The binder covers a patch of an SRPBCC family protein from Roseobacteraceae where a leucine-rich helical stretch meets several strands. Much of this surface is hydrophobic, with arginines and lysines around it.

Target sequence: MELIAREDVEAPIERVFADMSNFDAIQRRALRRGALVERKDSLTEPGKGMTWEATVTFRGKERGLTIAMTEYAPPERMSFHSISGGLEADTTFELVALSKTSTRITMTTVLVPKTLSARLLVQSLKLGKTQLDKKFRKRMAGLATELENRLKNTA

Starting binder, a helical minibinder of 92 residues: DDDDDDDDDEDKKKLSKKIMKAIEKIVKEELKEAKEGGDDEVVLEEIKKEAKEFKKAAKEALKDDKSYIEVIFALLEKFGFGPIFVFLFFFF

This is the structural model for those sequences.
Amino acid sequence: MELIAREDVEAPIERVFADMSNFDAIQRRALRRGALVERKDSLTEPGKGMTWEATVTFRGKERGLTIAMTEYAPPERMSFHSISGGLEADTTFELVALSKTSTRITMTTVLVPKTLSARLLVQSLKLGKTQLDKKFRKRMAGLATELENRLKNTA
Amino acid sequence: DDDDDDDDDEDKKKLSKKIMKAIEKIVKEELKEAKEGGDDEVVLEEIKKEAKEFKKAAKEALKDDKSYIEVIFALLEKFGFGPIFVFLFFFF
Repeated sequence: MELIAREDVEAPIERVFADMSNFDAIQRRALRRGALVERKDSLTEPGKGMTWEATVTFRGKERGLTIAMTEYAPPERMSFHSISGGLEADTTFELVALSKTSTRITMTTVLVPKTLSARLLVQSLKLGKTQLDKKFRKRMAGLATELENRLKNTA
Repeated sequence: DDDDDDDDDEDKKKLSKKIMKAIEKIVKEELKEAKEGGDDEVVLEEIKKEAKEFKKAAKEALKDDKSYIEVIFALLEKFGFGPIFVFLFFFF
């Protein structure tokens, strides 16, 4: 099952990619939202194999999430594999320069169920995919706005 | 006749039937594949137990006139899949 969202932002591709790959800032924002995030790899530079473990509260329960970078190709692409229980996901961010000052961001997520309960959940998601697609696109639009605001404040 | 079928209760009843029917289909396929793969009775009982837990959670989530999204989030919470969606929808 696949979720796709696409947004155009008024910023150069290199600045957009740098903001989206500023993992220290992302980790600080996650902490302010109640997620504990810990880096688990020993890599000295960004790249495939960077790994995080997050502890997230979802509806009053603490749950674990593992995230690993599976592709790092600045300024155009980065990909992640995420694991939470029996549900996994592959997420790719692809950036295309539309001009010197405009970038298109495409976020693609593929859900990969590994247990019966996760497969049953994915089938339930398929029955209302239109609503899920709308929420996914709305979230991406919010992310694009937040990113543009951050870049305006640091230009 | 067909003009009268357009309320939210009818849509929720159809969604409930579709979800439960999809569950039964997948459980049947999973049990068939496990039997054909030569899995022992412990694996088959685990499949049946997991299916029973999911069906119970789905029936409970569908009772309360919840929207499709609220039903999905209730299932995500029950089975511990929520963090992927928190990651996708709230942190990037």

Nothing here is measured in a lab: both the structures and the effect of each change are computed. Each mutant is compared with the baseline, the best design up to that point. Replacements are always in the binder.

## Mutant 1: position 80

With Gly80→Ala, the binder is predicted to hold the target about as firmly as before. This residue sits in the loop between helices 4 and 5, where its backbone hydrogen-bonds to the target's Ser84. Alanine keeps that bond and adds contact with the target's Arg63, so a methyl group seems to fit without adding much. Glycine stays.

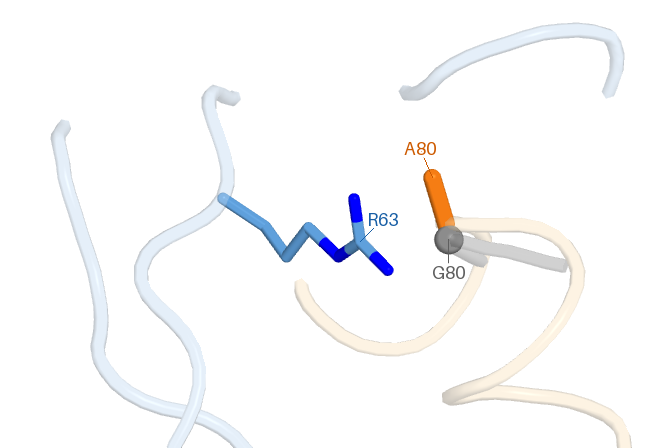
Gly80→Ala beside the target's Arg63, with the old side chain gray, the new one orange and target residues blue. In every panel, a dashed line is a polar contact in that particular model; the description keeps to bonds found in a majority of the models.

## Mutant 2: position 50

Here is the call for Glu50→Asp: predicted binding is down. From helix 3, glutamate rests against the target's Leu116 and Ser117 and hydrogen-bonds to the serine's side chain and backbone. Aspartate keeps only the Leu116 contact. It has the same charge but is one carbon shorter, which suggests that reach matters. Helix 2 also loses packing on the target's Leu120 and Leu127, and new salt bridges from binder Glu77 do not compensate. Glutamate stays.

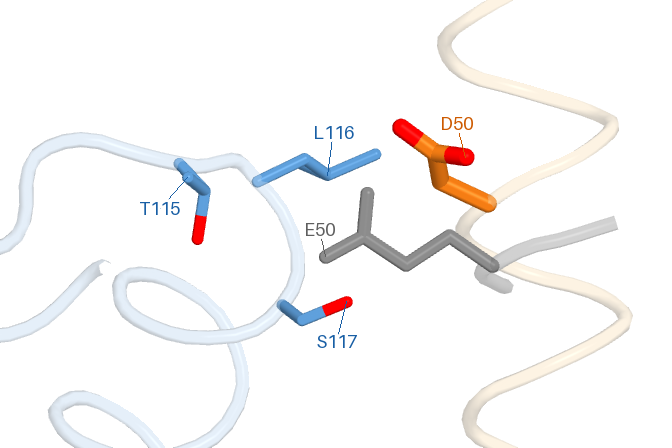
Glu50→Asp with the target's Thr115, Leu116 and Ser117.

## Mutant 3: position 73

The Phe73→Lys variant is expected to associate with the target more readily than the baseline. In helix 4, phenylalanine lies against the target's Arg59, whereas lysine lies against its Phe58. Binder Glu77 gains a salt bridge to the target's Lys61, while binder Phe85 leaves the target's Leu111. Lysine's hydrocarbon stem can cover an aromatic ring, and the new salt bridge may help, though it also appears in the unsuccessful Asp50 mutant. Lys73 joins the baseline.

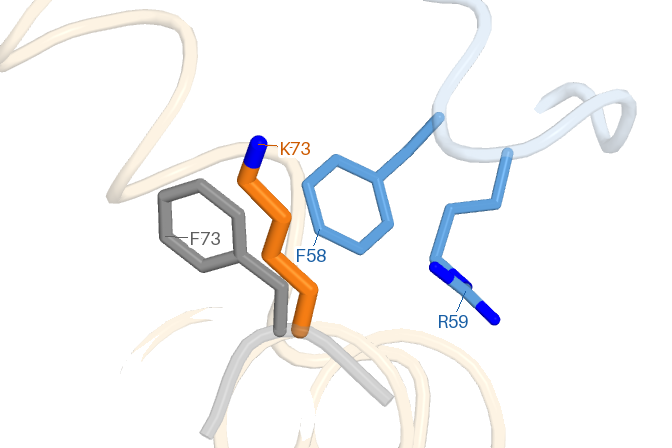
Phe73→Lys with the target's Phe58 and Arg59.

## Mutant 4: position 87

With Phe87→Leu, the modelled grip on the target is about the same. Both side chains extend from helix 5 to the target's strand residues Leu65 and Ile67, so a smaller hydrophobic group apparently does the ring's job. Binder Phe85 and Phe91 pick up contacts with no clear benefit. The baseline is unchanged.

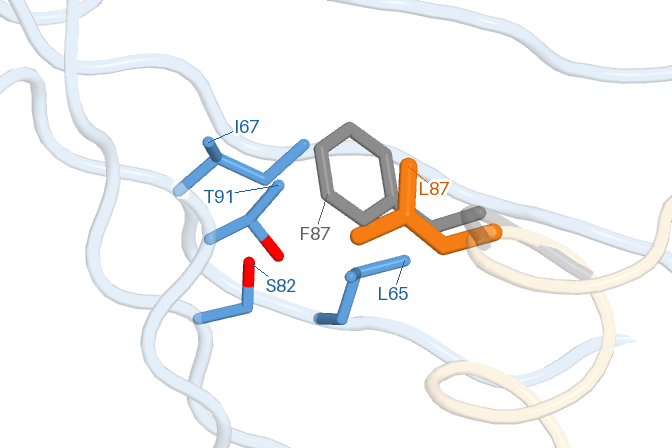
Phe87→Leu with the target's Leu65, Ile67, Ser82 and Thr91.

## Mutant 5: positions 26 and 68

For Ile26→Leu/Tyr68→Leu, the call is weaker predicted binding. In helix 2, Ile26 touches the target's Leu120 and Gln123; leucine keeps Leu120 but trades Gln123 for Leu116 and Arg119. In helix 4, Tyr68 lies along the target's Leu125, Gly128 and Gln131 and hydrogen-bonds to the Leu125 backbone. Leucine has no hydroxyl and only grazes Leu127 and Gly128. Either replacement could be responsible, and neither is kept.

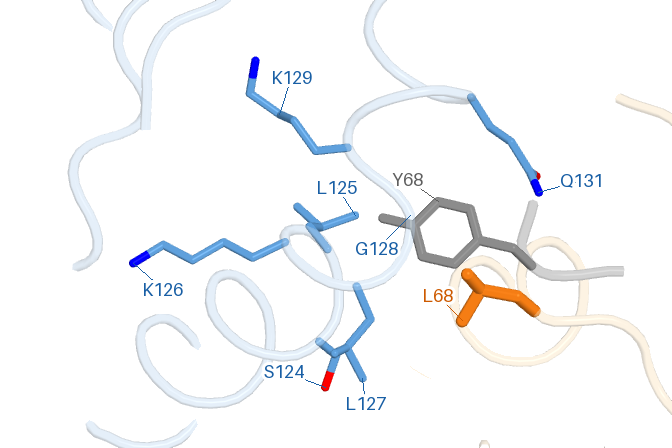
Tyr68→Leu with the target's Ser124 through Lys129 and Gln131.

## Mutant 6: positions 30 and 68

The Glu30→Ala/Tyr68→Thr variant is predicted to associate less readily than the baseline. Glu30, in helix 2, packs against the target's Leu116 and forms a salt bridge with its Arg119. Alanine gives up the bridge and makes only glancing contact. Threonine at 68 has a hydroxyl but is probably too short to stand in for tyrosine: it touches the target's Leu127 and loses the backbone hydrogen bond. The two effects cannot be separated, and both replacements are dropped.

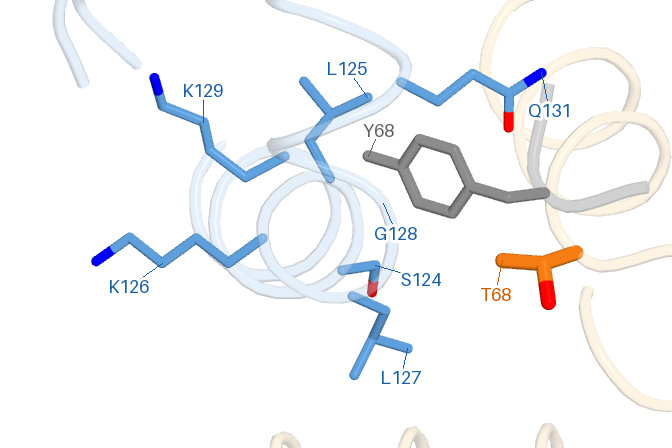
Tyr68→Thr with the target's Ser124 through Lys129 and Gln131.

## Mutant 7: positions 26 and 92

With Ile26→Glu/Phe92→Asn, the binder is predicted to hold the target more firmly. Glutamate keeps isoleucine's contacts with the target's Leu120 and Gln123 while bringing a polar tip to the area. At the binder's C-terminus, Phe92 touches the target's Phe93 and Leu143, but asparagine finds no lasting partner. Elsewhere, binder Ile47 meets the target's Leu116, and binder Tyr68 gains a hydrogen bond to the target's Gly128 backbone. The binder may be seating better along the helix, though neither replacement can be credited alone. Both enter the baseline.

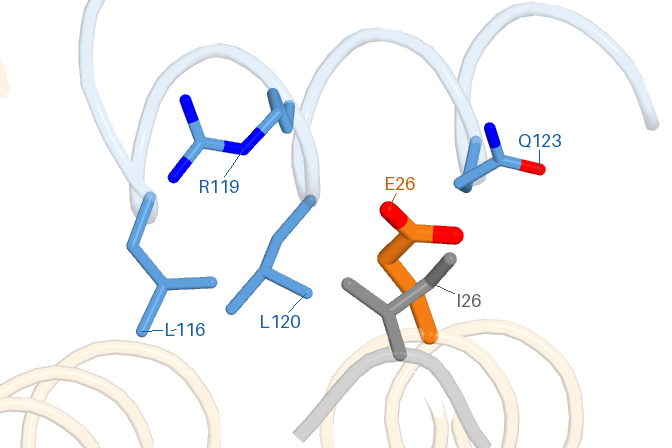
Ile26→Glu with the target's Leu116, Arg119, Leu120 and Gln123.

## Mutant 8: position 26

Here is the call for Glu26→Leu: predicted binding is sharply down. Leucine touches the target's Arg119 and Leu120 but lets go of Gln123. Binder Glu30 stops packing on Arg119, and binder Tyr68 loses its bond to Gly128. Isoleucine and glutamate both reach Gln123, while leucine misses it in both mutants that carry it, so shape may matter as well as polarity. Glu26 stays.

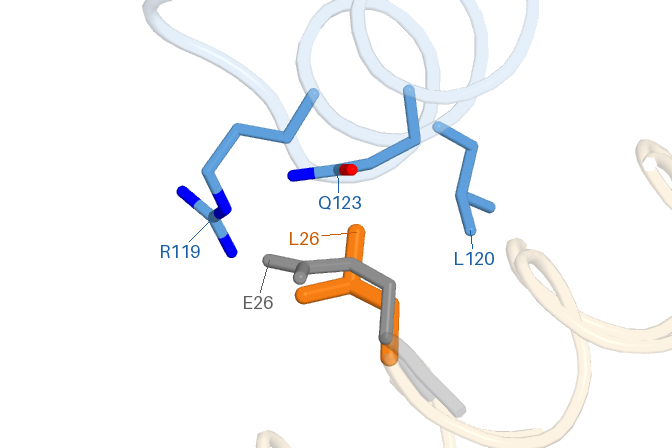
Glu26→Leu with the target's Arg119, Leu120 and Gln123.

## Mutant 9: position 81

The Phe81→Met variant is expected to associate about as readily as the baseline. At the start of helix 5, phenylalanine spans the target's Gly86 and Leu87 on one side and Ser117, Ala118 and Leu121 on the other. Methionine loses Gly86 and Leu121 but still bridges the two sides, which seems to be enough. Phenylalanine stays.

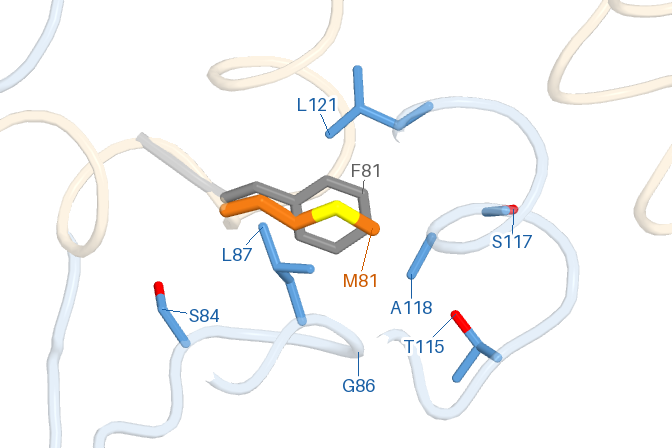
Phe81→Met with the target's Gly86, Leu87, Ser117, Ala118 and Leu121.

## Mutant 10: position 81

With Phe81→Pro, the binder is predicted to hold the target far less firmly. Proline touches only the target's Ser84 and Leu87, abandoning the helical side that phenylalanine and methionine both reach. Its ring also restricts the backbone, which may add to the cost. Binder Glu26, Glu30 and Ile47 lose packing on the target's helix, and a new salt bridge from Glu26 to the target's Arg119 does not offset the losses. Proline is dropped.

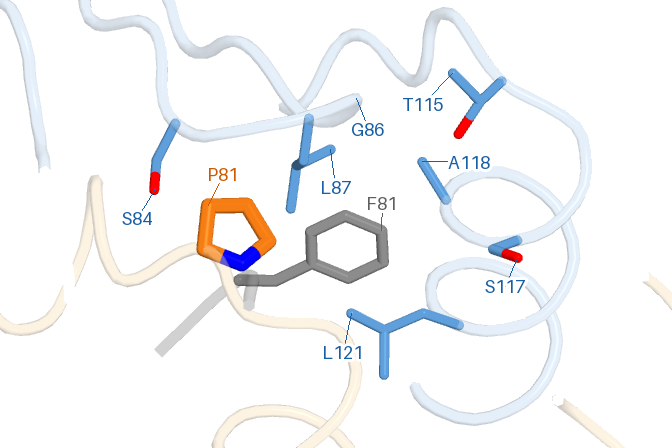
Phe81→Pro with the target's Ser84, Leu87, Ser117, Ala118 and Leu121.

## Mutant 11: positions 30 and 90

For Glu30→Trp/Phe90→Ile, computed binding is down. Tryptophan still covers the target's Leu116 and Arg119 but cannot form glutamate's salt bridge, although binder Glu26 now pairs with that arginine. In the C-terminal tail, Phe90 only brushes the target's Arg139, while isoleucine settles against its Lys135 and Phe136. Losing the charge at 30 is a plausible cause, but the tail changes too. Neither replacement is kept.

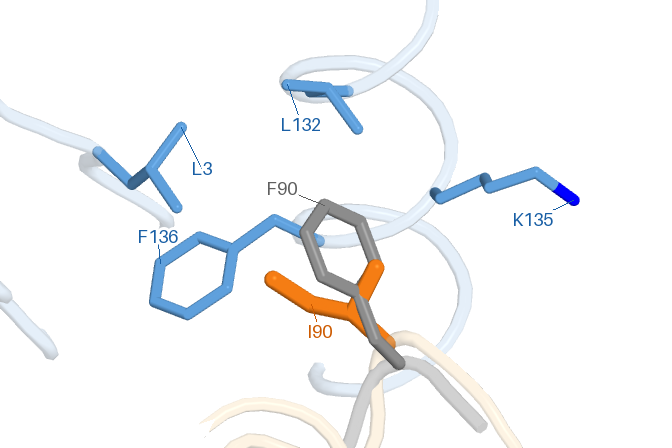
Phe90→Ile with the target's Leu3, Leu132, Lys135 and Phe136.

## Mutant 12: position 2

The Asp2→Gly variant is predicted to associate about as readily as the baseline. Neither residue makes lasting contact with the target from this spot at the binder's acidic N-terminus, which fits the lack of effect. Aspartate stays.

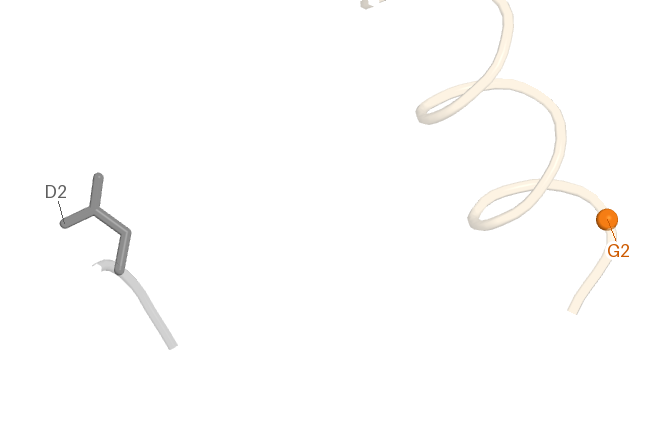
Asp2→Gly, with the old binder laid onto the new pose and no target residue near enough to draw.

## Mutant 13: positions 6, 87 and 90

With Asp6→Glu/Phe87→Leu/Phe90→Arg, the modelled hold on the target is firmer. Position 6, in helix 1, has no steady target contact before or after. Phe87 by now only skims the target's Leu65 and Ser82; leucine packs against Leu65, and its backbone hydrogen-bonds to the target's Arg139. Arg90 lies against Arg139, which phenylalanine only brushed, but puts positive charge near both that residue and the target's Arg33.

Closer packing may outweigh the repulsion. Still, Phe87→Leu alone is neutral on an earlier baseline, so the gain cannot be assigned to any one replacement. All three are carried forward.

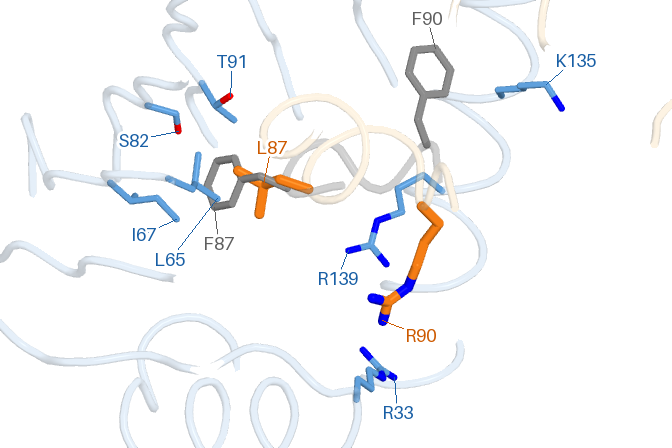
Phe87→Leu/Phe90→Arg with the target's Arg33, Leu65, Ile67, Ser82 and Arg139.

## Mutant 14: positions 5, 81 and 91

Here is the call for Asp5→Phe/Phe81→Tyr/Phe91→Tyr: predicted binding is down. Position 5, in helix 1, stays clear of the target. Tyr81 keeps phenylalanine's contacts and adds hydrogen bonds to the target's Thr115 and the Ala118 backbone. In the tail, Tyr91 keeps touching the target's Lys135 and hydrogen-bonds to it, but leaves Phe58. Binder Ile84 and Phe85 also lose packing. New hydrogen bonds may not repay the cost of stripping water from hydroxyls, though the contacts identify no single cause. None of these replacements is kept.

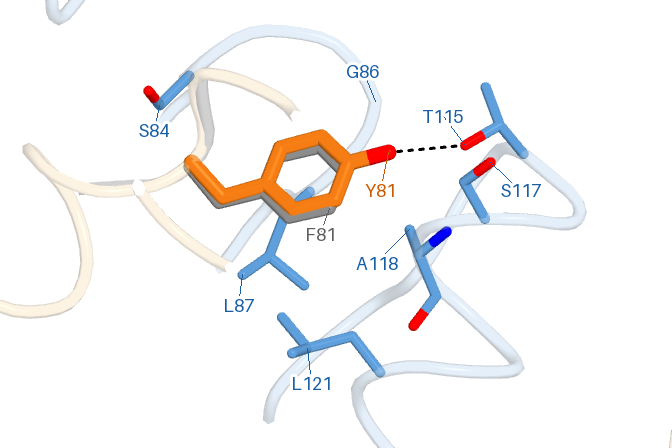
Phe81→Tyr with the target's Leu87, Thr115, Ser117, Ala118 and Leu121.

## Mutant 15: position 22

The Ala22→Ile variant is expected to associate about as readily as the baseline. From helix 2, alanine hardly reaches the target's Gln123 and Leu127, and isoleucine packs against both. Other contacts shift: binder Ile23 leaves the target's Leu120, and binder Tyr68 exchanges hydrogen bonds to the Ser124 and Gly128 backbone for packing. Gains and losses appear to cancel, and alanine stays.

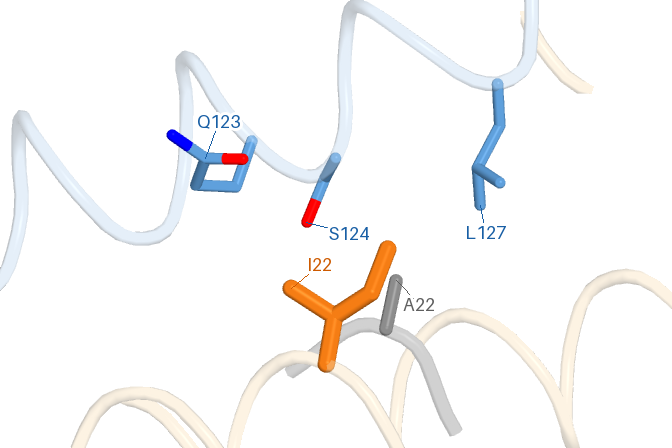
Ala22→Ile with the target's Gln123, Ser124 and Leu127.

## What the target wants from a binder

The best design overall is mutant 13, which carries Asp6→Glu/Ile26→Glu/Phe73→Lys/Phe87→Leu/Phe90→Arg/Phe92→Asn. It is predicted to bind far better than the start, with a confidently modelled interface.

Final binder: DDDDDEDDDEDKKKLSKKIMKAIEKEVKEELKEAKEGGDDEVVLEEIKKEAKEFKKAAKEALKDDKSYIEVIKALLEKFGFGPIFVLLFRFN

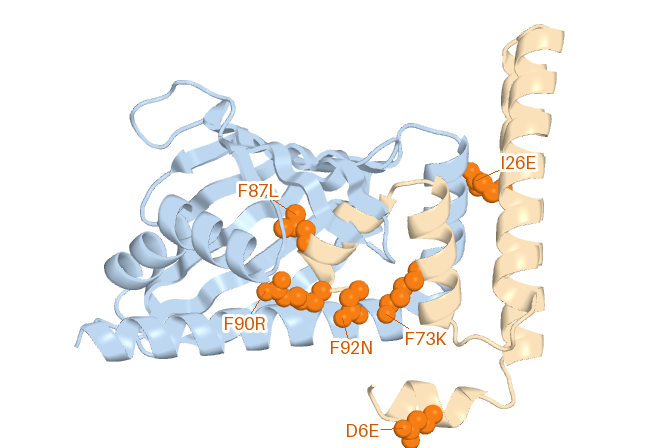
The final complex, with the target pale blue, the binder pale orange and the side chains that differ from the start as orange spheres.

Along the target's helical stretch, the predictions favor hydrophobic packing bordered by polar side chains of the right length. Binder Ile19, Ile23, Phe54, Ile72, Leu75 and Leu76 cover the target's leucines, although none of them is varied here. Glu50 reaches the target's Ser117, and Glu26 spans its Leu120 and Gln123. Glu30 paired with the target's Arg119 and Tyr68 bonded to the target's backbone also look worth keeping, though each is replaced only alongside another change.

Toward the strands, the predictions favor lysine over phenylalanine at 73, beside the target's Phe58, and a long hydrophobic side chain at 81, either phenylalanine or methionine. Pro83 through Phe89 supply further packing, with leucine or phenylalanine acceptable at 87. The tail tolerates polar residues at 90 and 92.

The clearest things to avoid are leucine at 26, proline at 81 and the shorter aspartate at 50. Extra bulk or extra hydrogen bonds do not by themselves improve predicted binding, so check what each replacement does to the contacts around it.